# Shaping a minibinder against a RimJ/RimL acetyltransferase

The starting design is a 63-residue helical minibinder, modelled against a protein N-acetyltransferase of the RimJ/RimL family.

Target sequence: MAQLDLPFTRARSERILLRKAVSVDLDAYVEMSADPEVRRYLGSPVSAQRLRARIEARGIASVTEDPGAFVITEPSTGQLIGTLMLERRSVHRRGHVEPDADELEVSYLLRRRSWGQGLATEAVSLLLRTAAAHLPDQTVLAVTQSSNLPSLALAQRIGFAYAATFTEFDAEQWLGAGQLHSLGGISKS

Starting binder: MTEEERKKMLKNVQAWKRYVRKHHSNQVSFIGMTEEQLEELLGGKEFDEAEDMLDFLEEKLEE

The two are predicted to dock like this:
Amino acid sequence: MAQLDLPFTRARSERILLRKAVSVDLDAYVEMSADPEVRRYLGSPVSAQRLRARIEARGIASVTEDPGAFVITEPSTGQLIGTLMLERRSVHRRGHVEPDADELEVSYLLRRRSWGQGLATEAVSLLLRTAAAHLPDQTVLAVTQSSNLPSLALAQRIGFAYAATFTEFDAEQWLGAGQLHSLGGISKS
Amino acid sequence: MTEEERKKMLKNVQAWKRYVRKHHSNQVSFIGMTEEQLEELLGGKEFDEAEDMLDFLEEKLEE
Repeated sequence: MAQLDLPFTRARSERILLRKAVSVDLDAYVEMSADPEVRRYLGSPVSAQRLRARIEARGIASVTEDPGAFVITEPSTGQLIGTLMLERRSVHRRGHVEPDADELEVSYLLRRRSWGQGLATEAVSLLLRTAAAHLPDQTVLAVTQSSNLPSLALAQRIGFAYAATFTEFDAEQWLGAGQLHSLGGISKS
Repeated sequence: MTEEERKKMLKNVQAWKRYVRKHHSNQVSFIGMTEEQLEELLGGKEFDEAEDMLDFLEEKLEE
């Protein structure tokens, strides 16, 4: 199993700064992660109190300790917009397209106040573009509930093509796939 | 249960621990573990949170 080698800890676009989590992010991170509307397609709501306690015990930096994990922030204010991850999809889960089940997967979550502004599209595109500059070309997956039409539209807009549906957590999931270098805009030659 | 089976189950549980911690999930969806195997490991214990159940399962599989 190959370890994910992403040597950058920051990436910037016009409205987005991807960075590692710091202490000022805690309140917004907990609020976002426990928001029932944000979690509408992610199963049972979590208690904000329990979530905060777990994060405080581990430290806020733990939420972005993996190389491919970032908070999405607004550069001028430092305010949290959401979270974003690029990671290997576990062989112990459904939803693979490669025989060896070694695909990358992108996932994200945005605060409700940040919805409807194209920020998720910009953040995901930024991550994939930056990752494509550092990694060999390989399959990237996007998985979302079939009923999550905004996430489905985002995945298709970025360039993920329908590959399959499957059941996980008692809900139908849409599985999209694309090549990292195509999704990241690495052109020609 | 064979040692090979135990090692596979342990890896499965550890992978789900990483998932539930990263995504703050209270759900798991094991593949390759039967309901009978899961019940046997749990020994009738019930857990409100997936992370606690996974910690217990990891401990049992490491014994």

The binder's first helix and the loop after it lie against the target's His92, Arg93, Arg94 and Phe169, and reach across to target Glu87 and Tyr29. Near the start of the binder's third helix, acidic side chains face target Arg50, Arg54 and Arg58. All structures and binding outcomes here come from computation, not from measurement.

Each candidate is built on the best design so far, called the reference, and compared with it. Replacements always refer to the binder.

## The binder's loop and its neighbours

The first candidate is Ser29Leu. The binder's serine hydrogen-bonds to target Arg94 and rests against target Phe169. The result is a large predicted loss. Leucine only grazes Phe169 and cannot form the hydrogen bond, which suggests that a nonpolar side chain is a poor trade here.

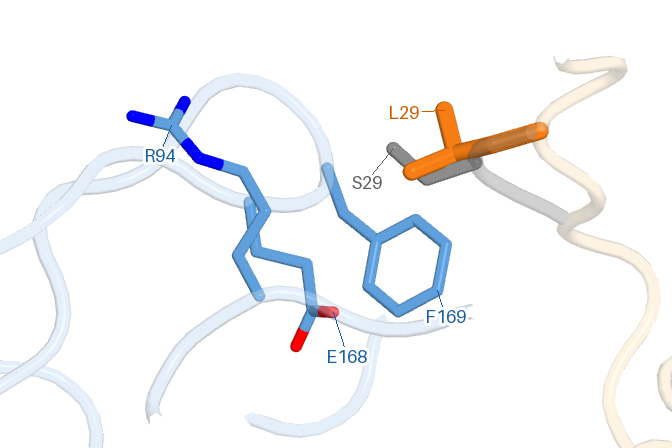
Ser29Leu beside target Arg94, Glu168 and Phe169, with the old side chain in gray, the new one in orange and target residues in blue. Dashes in these pictures mark polar contacts in a single prediction; a bond that most other predictions lack is treated as absent in the text.

Next comes His23Asn + His24Phe + Ile31Met. Binder His23 hydrogen-bonds to target Glu87, while His24 bonds to target Tyr29, touches Leu51 and makes a backbone hydrogen bond with Arg39. Binder Ile31 lies along target residues 92 to 94. This candidate is inferior by the score. Phe24 spreads to target Ile55 and Arg58, but the hydrogen bonds at positions 23 and 24 disappear, and Met31 loses target His92. The missing polar contacts may matter, though no single replacement can be blamed.

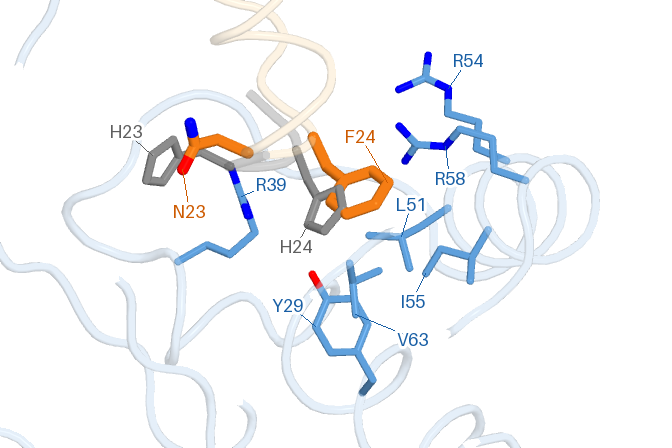
His24Phe and His23Asn among target Tyr29, Arg39, Leu51, Ile55 and Arg58.

Tyr19Leu + Glu49Gly alters a tyrosine that leans on target Arg93 and Phe169, and a glutamate that forms salt bridges with target Arg50 and Arg54. Affinity is expected to fall sharply. The model cannot place this binder reliably, so its contacts offer no explanation. Giving up both an aromatic ring and a complementary charge is a plausible cause.

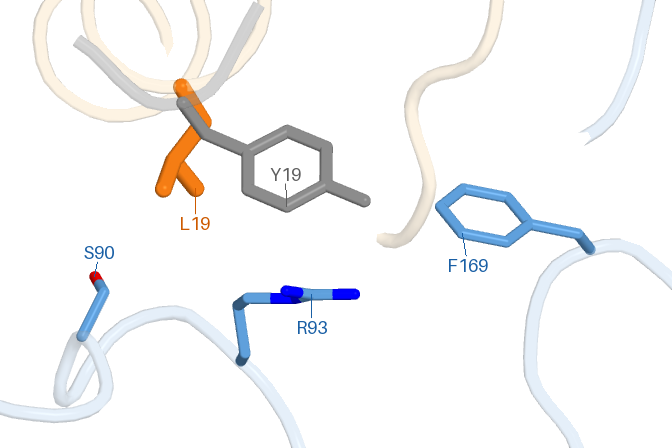
Tyr19Leu near target Ser90, Arg93 and Phe169.

Ser29Met returns to the serine between target Arg94 and Phe169. It is a predicted loss. Methionine reaches target Glu168 and Phe169 but has no bond to Arg94, so the extra surface apparently fails to make up for the lost polar contact.

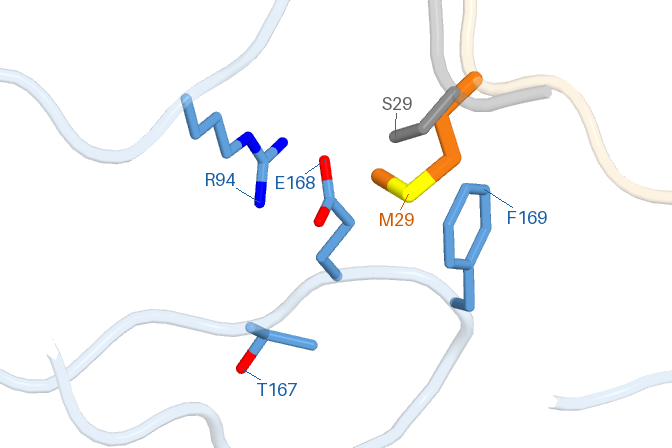
Ser29Met with target Arg94, Thr167, Glu168 and Phe169.

## The first helix and the charges around it

In Lys11Gln + Lys22Glu + His24Phe, binder Lys11 starts out brushing target His92. Lys22 pairs with target Asp66 and Glu87 and touches Met85, and His24 bonds to target Tyr29. The combination is expected to reduce affinity. Gln11 stays peripheral, Phe24 trades the Tyr29 bond for contact with target Ile55, and Glu22 sits close to the acids that lysine attracted. Repulsion probably contributes.

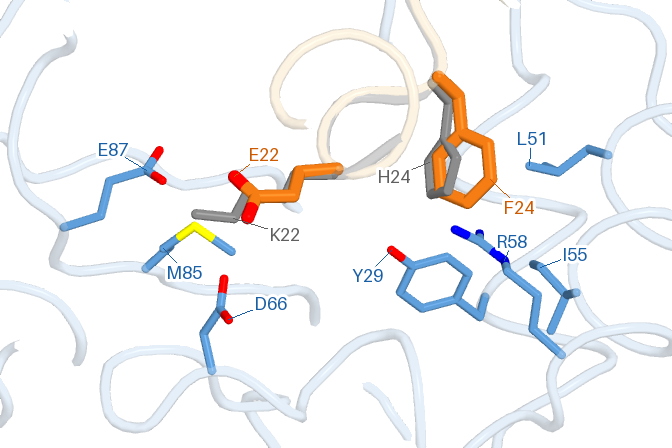
His24Phe and Lys22Glu with target Tyr29, Leu51, Ile55, Asp66, Met85 and Glu87.

Lys22Glu + Glu51Asp changes that same lysine, along with the binder glutamate that bridges to target Arg54 and Arg58. By the score it is far inferior. Glu22 again faces like charges, the shorter Asp51 reaches only Arg54, and binder Glu49 loses its own link to Arg54. Charge pairing seems to suffer at both sites.

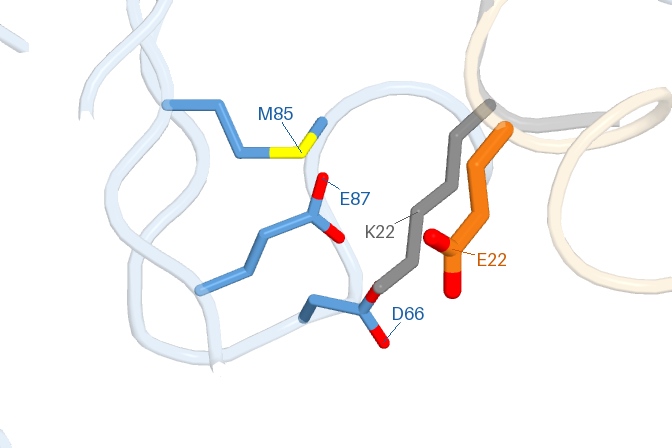
Lys22Glu facing target Asp66, Met85 and Glu87.

Ala15Val + Arg21Glu involves an alanine against target His92 and an arginine beside the similarly charged target Arg58. Predicted affinity is essentially unchanged, and the reference stays. Val15 adds contact with target Ser90 and Glu21 pairs with Arg58, but binder Glu49 loses its salt bridges. These changes may cancel out.

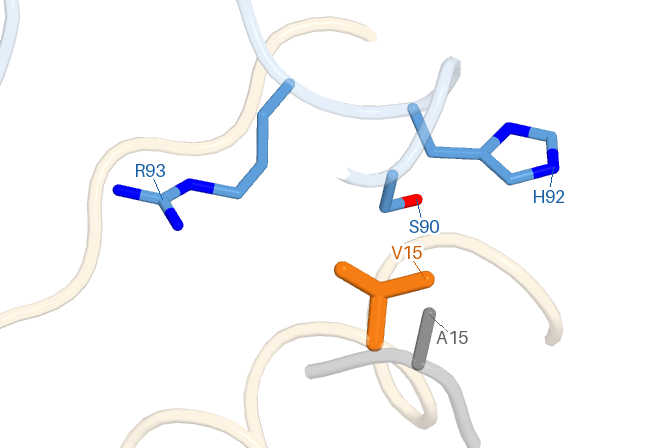
Ala15Val next to target Ser90, His92 and Arg93.

Trp16Asp replaces a large ring that rests on target Arg93 and Phe169. The predicted loss is large. Aspartate finds no lasting partner, and binder Ser29 also slips off Phe169. Even with an arginine nearby, this position appears to need nonpolar bulk more than negative charge.

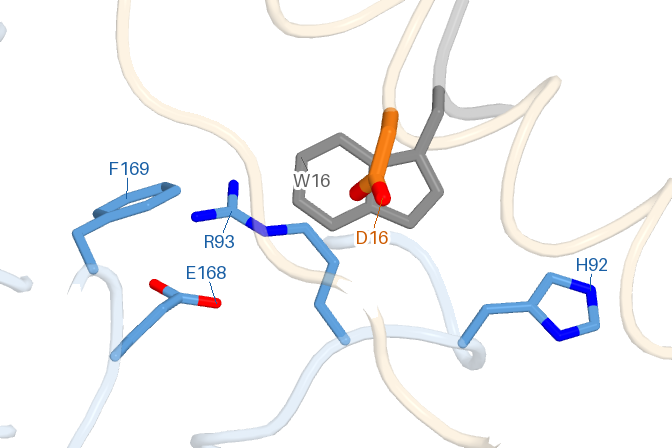
Trp16Asp near target His92, Arg93, Glu168 and Phe169.

Lys8Leu + Tyr19Leu combines a lysine at the fringe of target His92 with the tyrosine on target Arg93 and Phe169. The candidate is inferior by the score. Leu8 makes no consistent contact, and Leu19 keeps Arg93 but loses Phe169. The missing ring is the likelier cause, although it is never tested alone.

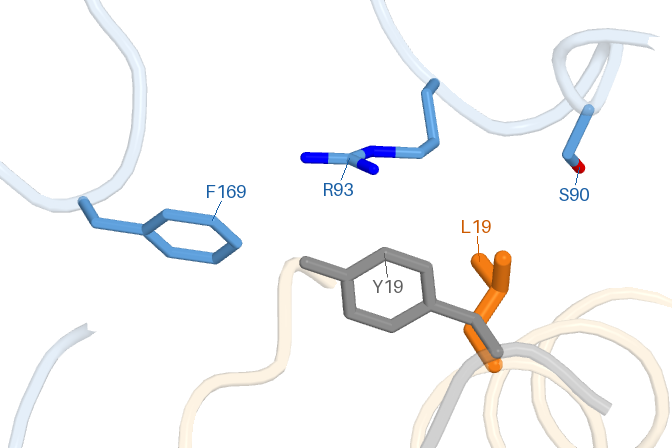
Tyr19Leu with target Ser90, Arg93 and Phe169.

## The loop between target Arg94 and Tyr29

Ser29Asp is another replacement of the serine that bonds to target Arg94 and touches Phe169. It is expected to enhance affinity and becomes the reference. Aspartate forms a salt bridge with Arg94, contacts target Glu168 and Phe169, and hydrogen-bonds to the Phe169 backbone. A short carboxylate can engage both a positive side chain and a backbone amide, which probably explains why it suits this spot better than leucine or methionine.

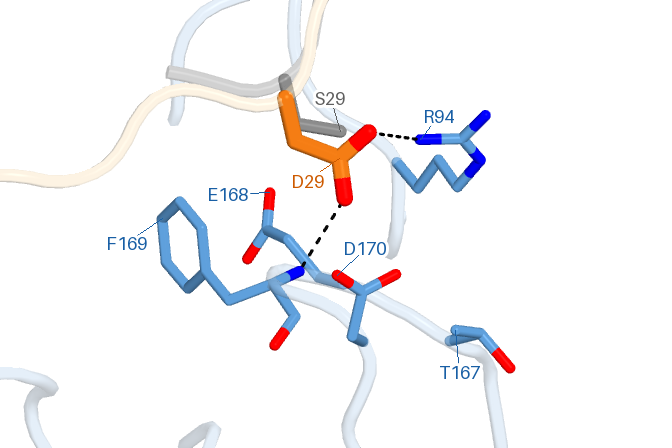
Ser29Asp among target Arg94, Glu168, Phe169 and Asp170.

Arg18Lys + Ile31Lys changes an arginine that hardly reaches target Met1 and an isoleucine now lying against target Arg93 and Arg94. The score shows no real difference, so neither is kept. Lys18 has no regular partner, while Lys31 touches target His92 and Arg94 and hydrogen-bonds to the backbone of Val91 and Arg93. The contacts do not explain why these added bonds bring no benefit.

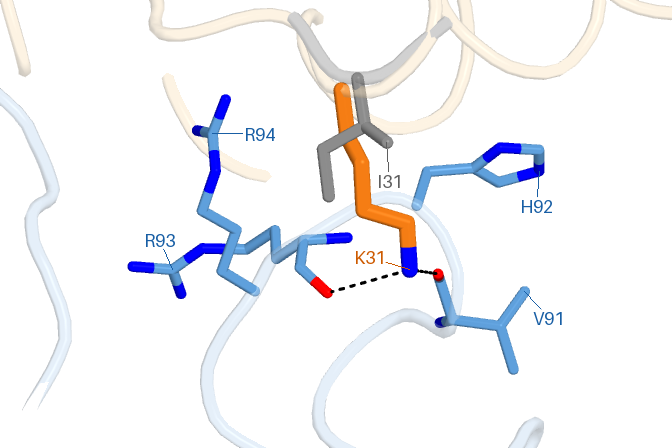
Ile31Lys along target Val91, His92, Arg93 and Arg94.

With Asn12Ser + His24Asn, the old asparagine touches target His92, and the old histidine contacts target Tyr29, Leu51 and Arg39. The pair gives a predicted gain and is carried forward. Ser12 stays on His92. Asn24 retains the histidine's partners and adds a hydrogen bond to target Ser33. The compact amide may fit better, but the credit belongs to the pair.

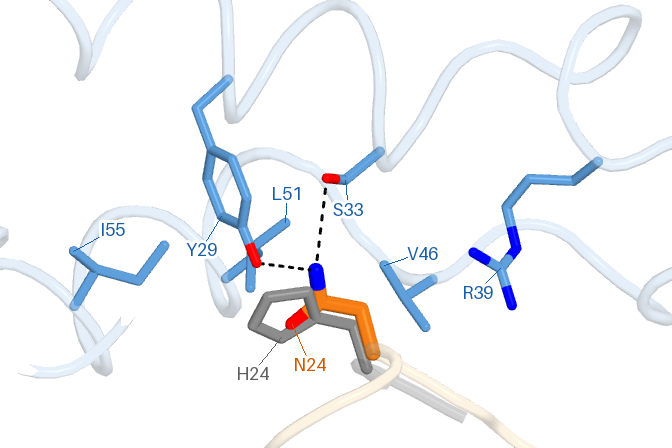
His24Asn with target Tyr29, Ser33, Arg39 and Leu51.

## The third helix, the first helix and the loop

Asp29Arg + Asp52Trp replaces two binder aspartates. In the current reference, Asp29 touches target Glu168 and bonds to the Phe169 backbone, while Asp52 pairs with target Arg50 and Arg54. The candidate is expected to reduce affinity greatly. Arg29 finds target Asp170 but loses the backbone bond, and Trp52 merely rests against Arg50. The new salt bridge seems insufficient to offset the polar contacts lost at both sites.

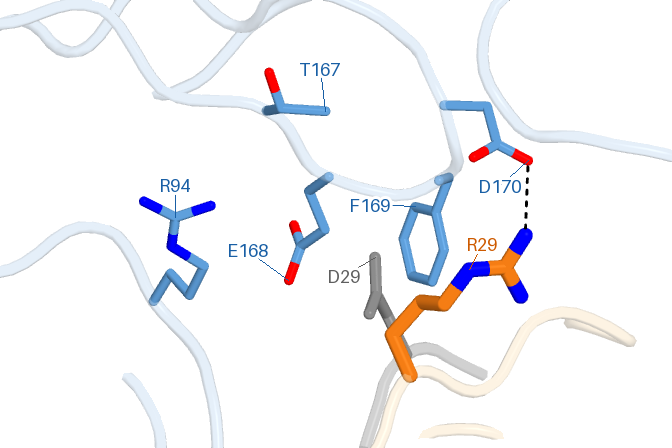
Asp29Arg near target Arg94, Glu168, Phe169 and Asp170.

Lys11Arg + Glu51Ile changes the lysine skimming target His92 and the glutamate paired with target Arg54 and Arg58. It is far inferior by the score, and no dependable binding arrangement emerges. Since lysine to arginine is a mild change at the edge of the interface, removing the acid is the stronger suspect.

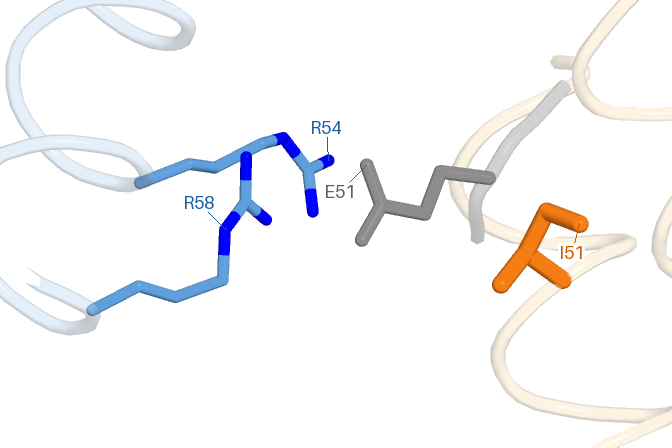
Glu51Ile beside target Arg54 and Arg58, with the candidate overlaid on the reference's pose.

In Ser12Val + Trp16Met + Ile31Lys, the serine touches target His92, the tryptophan covers target Arg93 and Phe169, and the isoleucine runs along target residues 92 to 94. This candidate is superior by the score and takes over as the reference. Val12 has little contact with His92, Met16 keeps Phe169, and Lys31 again bonds to the backbone of target Val91 and Arg93. Binder Asn26 also gains backbone-to-backbone hydrogen bonds with target Leu42 and Ser44, while binder His23 loses its bond to target Glu87. A better-seated loop may underlie the gain. Lys31 brought no net benefit in its earlier pairing, and none of these replacements can be credited alone.

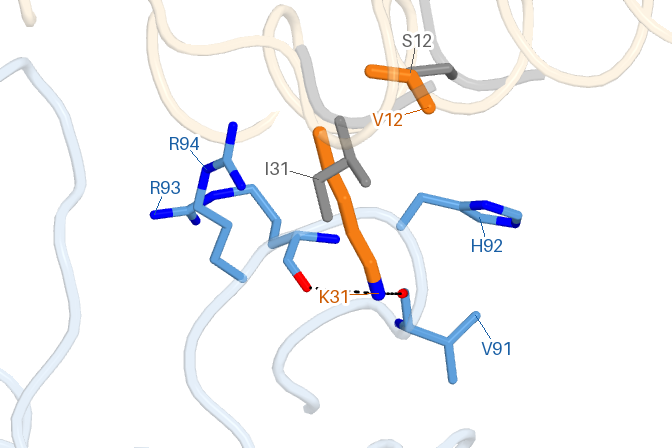
Ile31Lys and Ser12Val with target Val91, His92, Arg93 and Arg94.

Asn24Leu replaces the asparagine bonded to target Tyr29 and Ser33. It brings neither a predicted gain nor a loss, so asparagine stays. Leucine gives up those bonds but nestles against target Tyr29 and Leu51 and preserves the backbone bond with Arg39, while binder His23 regains target Glu87. Side-chain hydrogen bonds at position 24 therefore look dispensable when other contacts compensate.

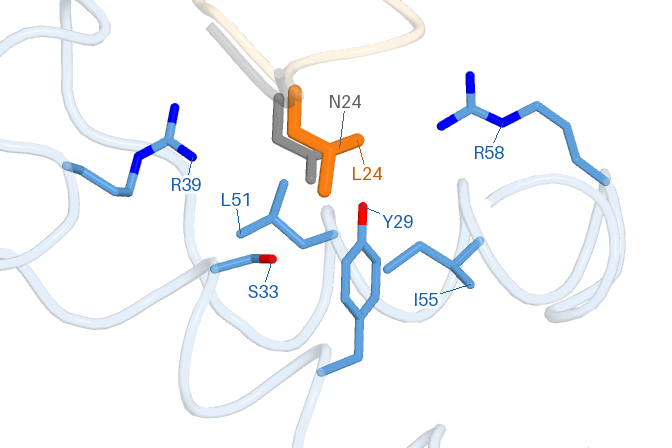
Asn24Leu among target Tyr29, Ser33, Arg39 and Leu51.

## The whole interface

The best design carries Asn12Val + Trp16Met + His24Asn + Ser29Asp + Ile31Lys relative to the start. It is far superior to the starting design by the score, and its interface is modelled with confidence.

Final binder: MTEEERKKMLKVVQAMKRYVRKHNSNQVDFKGMTEEQLEELLGGKEFDEAEDMLDFLEEKLEE

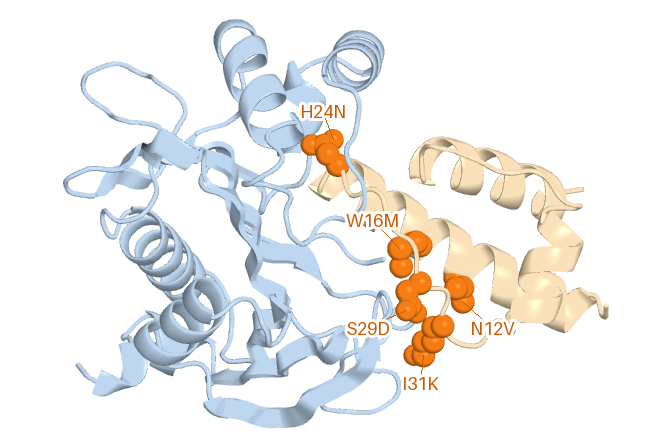
The final complex, with the target in pale blue, the binder in pale orange and the side chains that differ from the start as orange spheres.

The predictions favor a binder that surrounds target Phe169 with both polar and nonpolar contacts. The clearest preference is for aspartate at binder position 29, within reach of target Arg94 and the Phe169 backbone. Leucine and methionine there are predicted losses, as is the candidate containing arginine. Position 16 appears to need a sizeable hydrophobic side chain, such as tryptophan or methionine, and rejects aspartate. Tyrosine is worth keeping at 19, since both candidates with leucine there fare worse.

The predictions also favor matching the target's charges: lysine at binder position 22 against target Asp66 and Glu87, and acids at 49, 51 and 52 against target Arg50, Arg54 and Arg58. Every candidate that reverses, removes or shortens these side chains is a predicted loss, though each includes other replacements.

The remaining loop positions are more permissive. Binder position 24 accepts asparagine or leucine, while the bulkier phenylalanine appears only in inferior candidates. Lysine at 31 can reach the target backbone at Val91 and Arg93, but its predicted benefit is seen only in combination. Throughout, the thing to avoid is adding a contact at the expense of the charge pairs and the contacts around Phe169.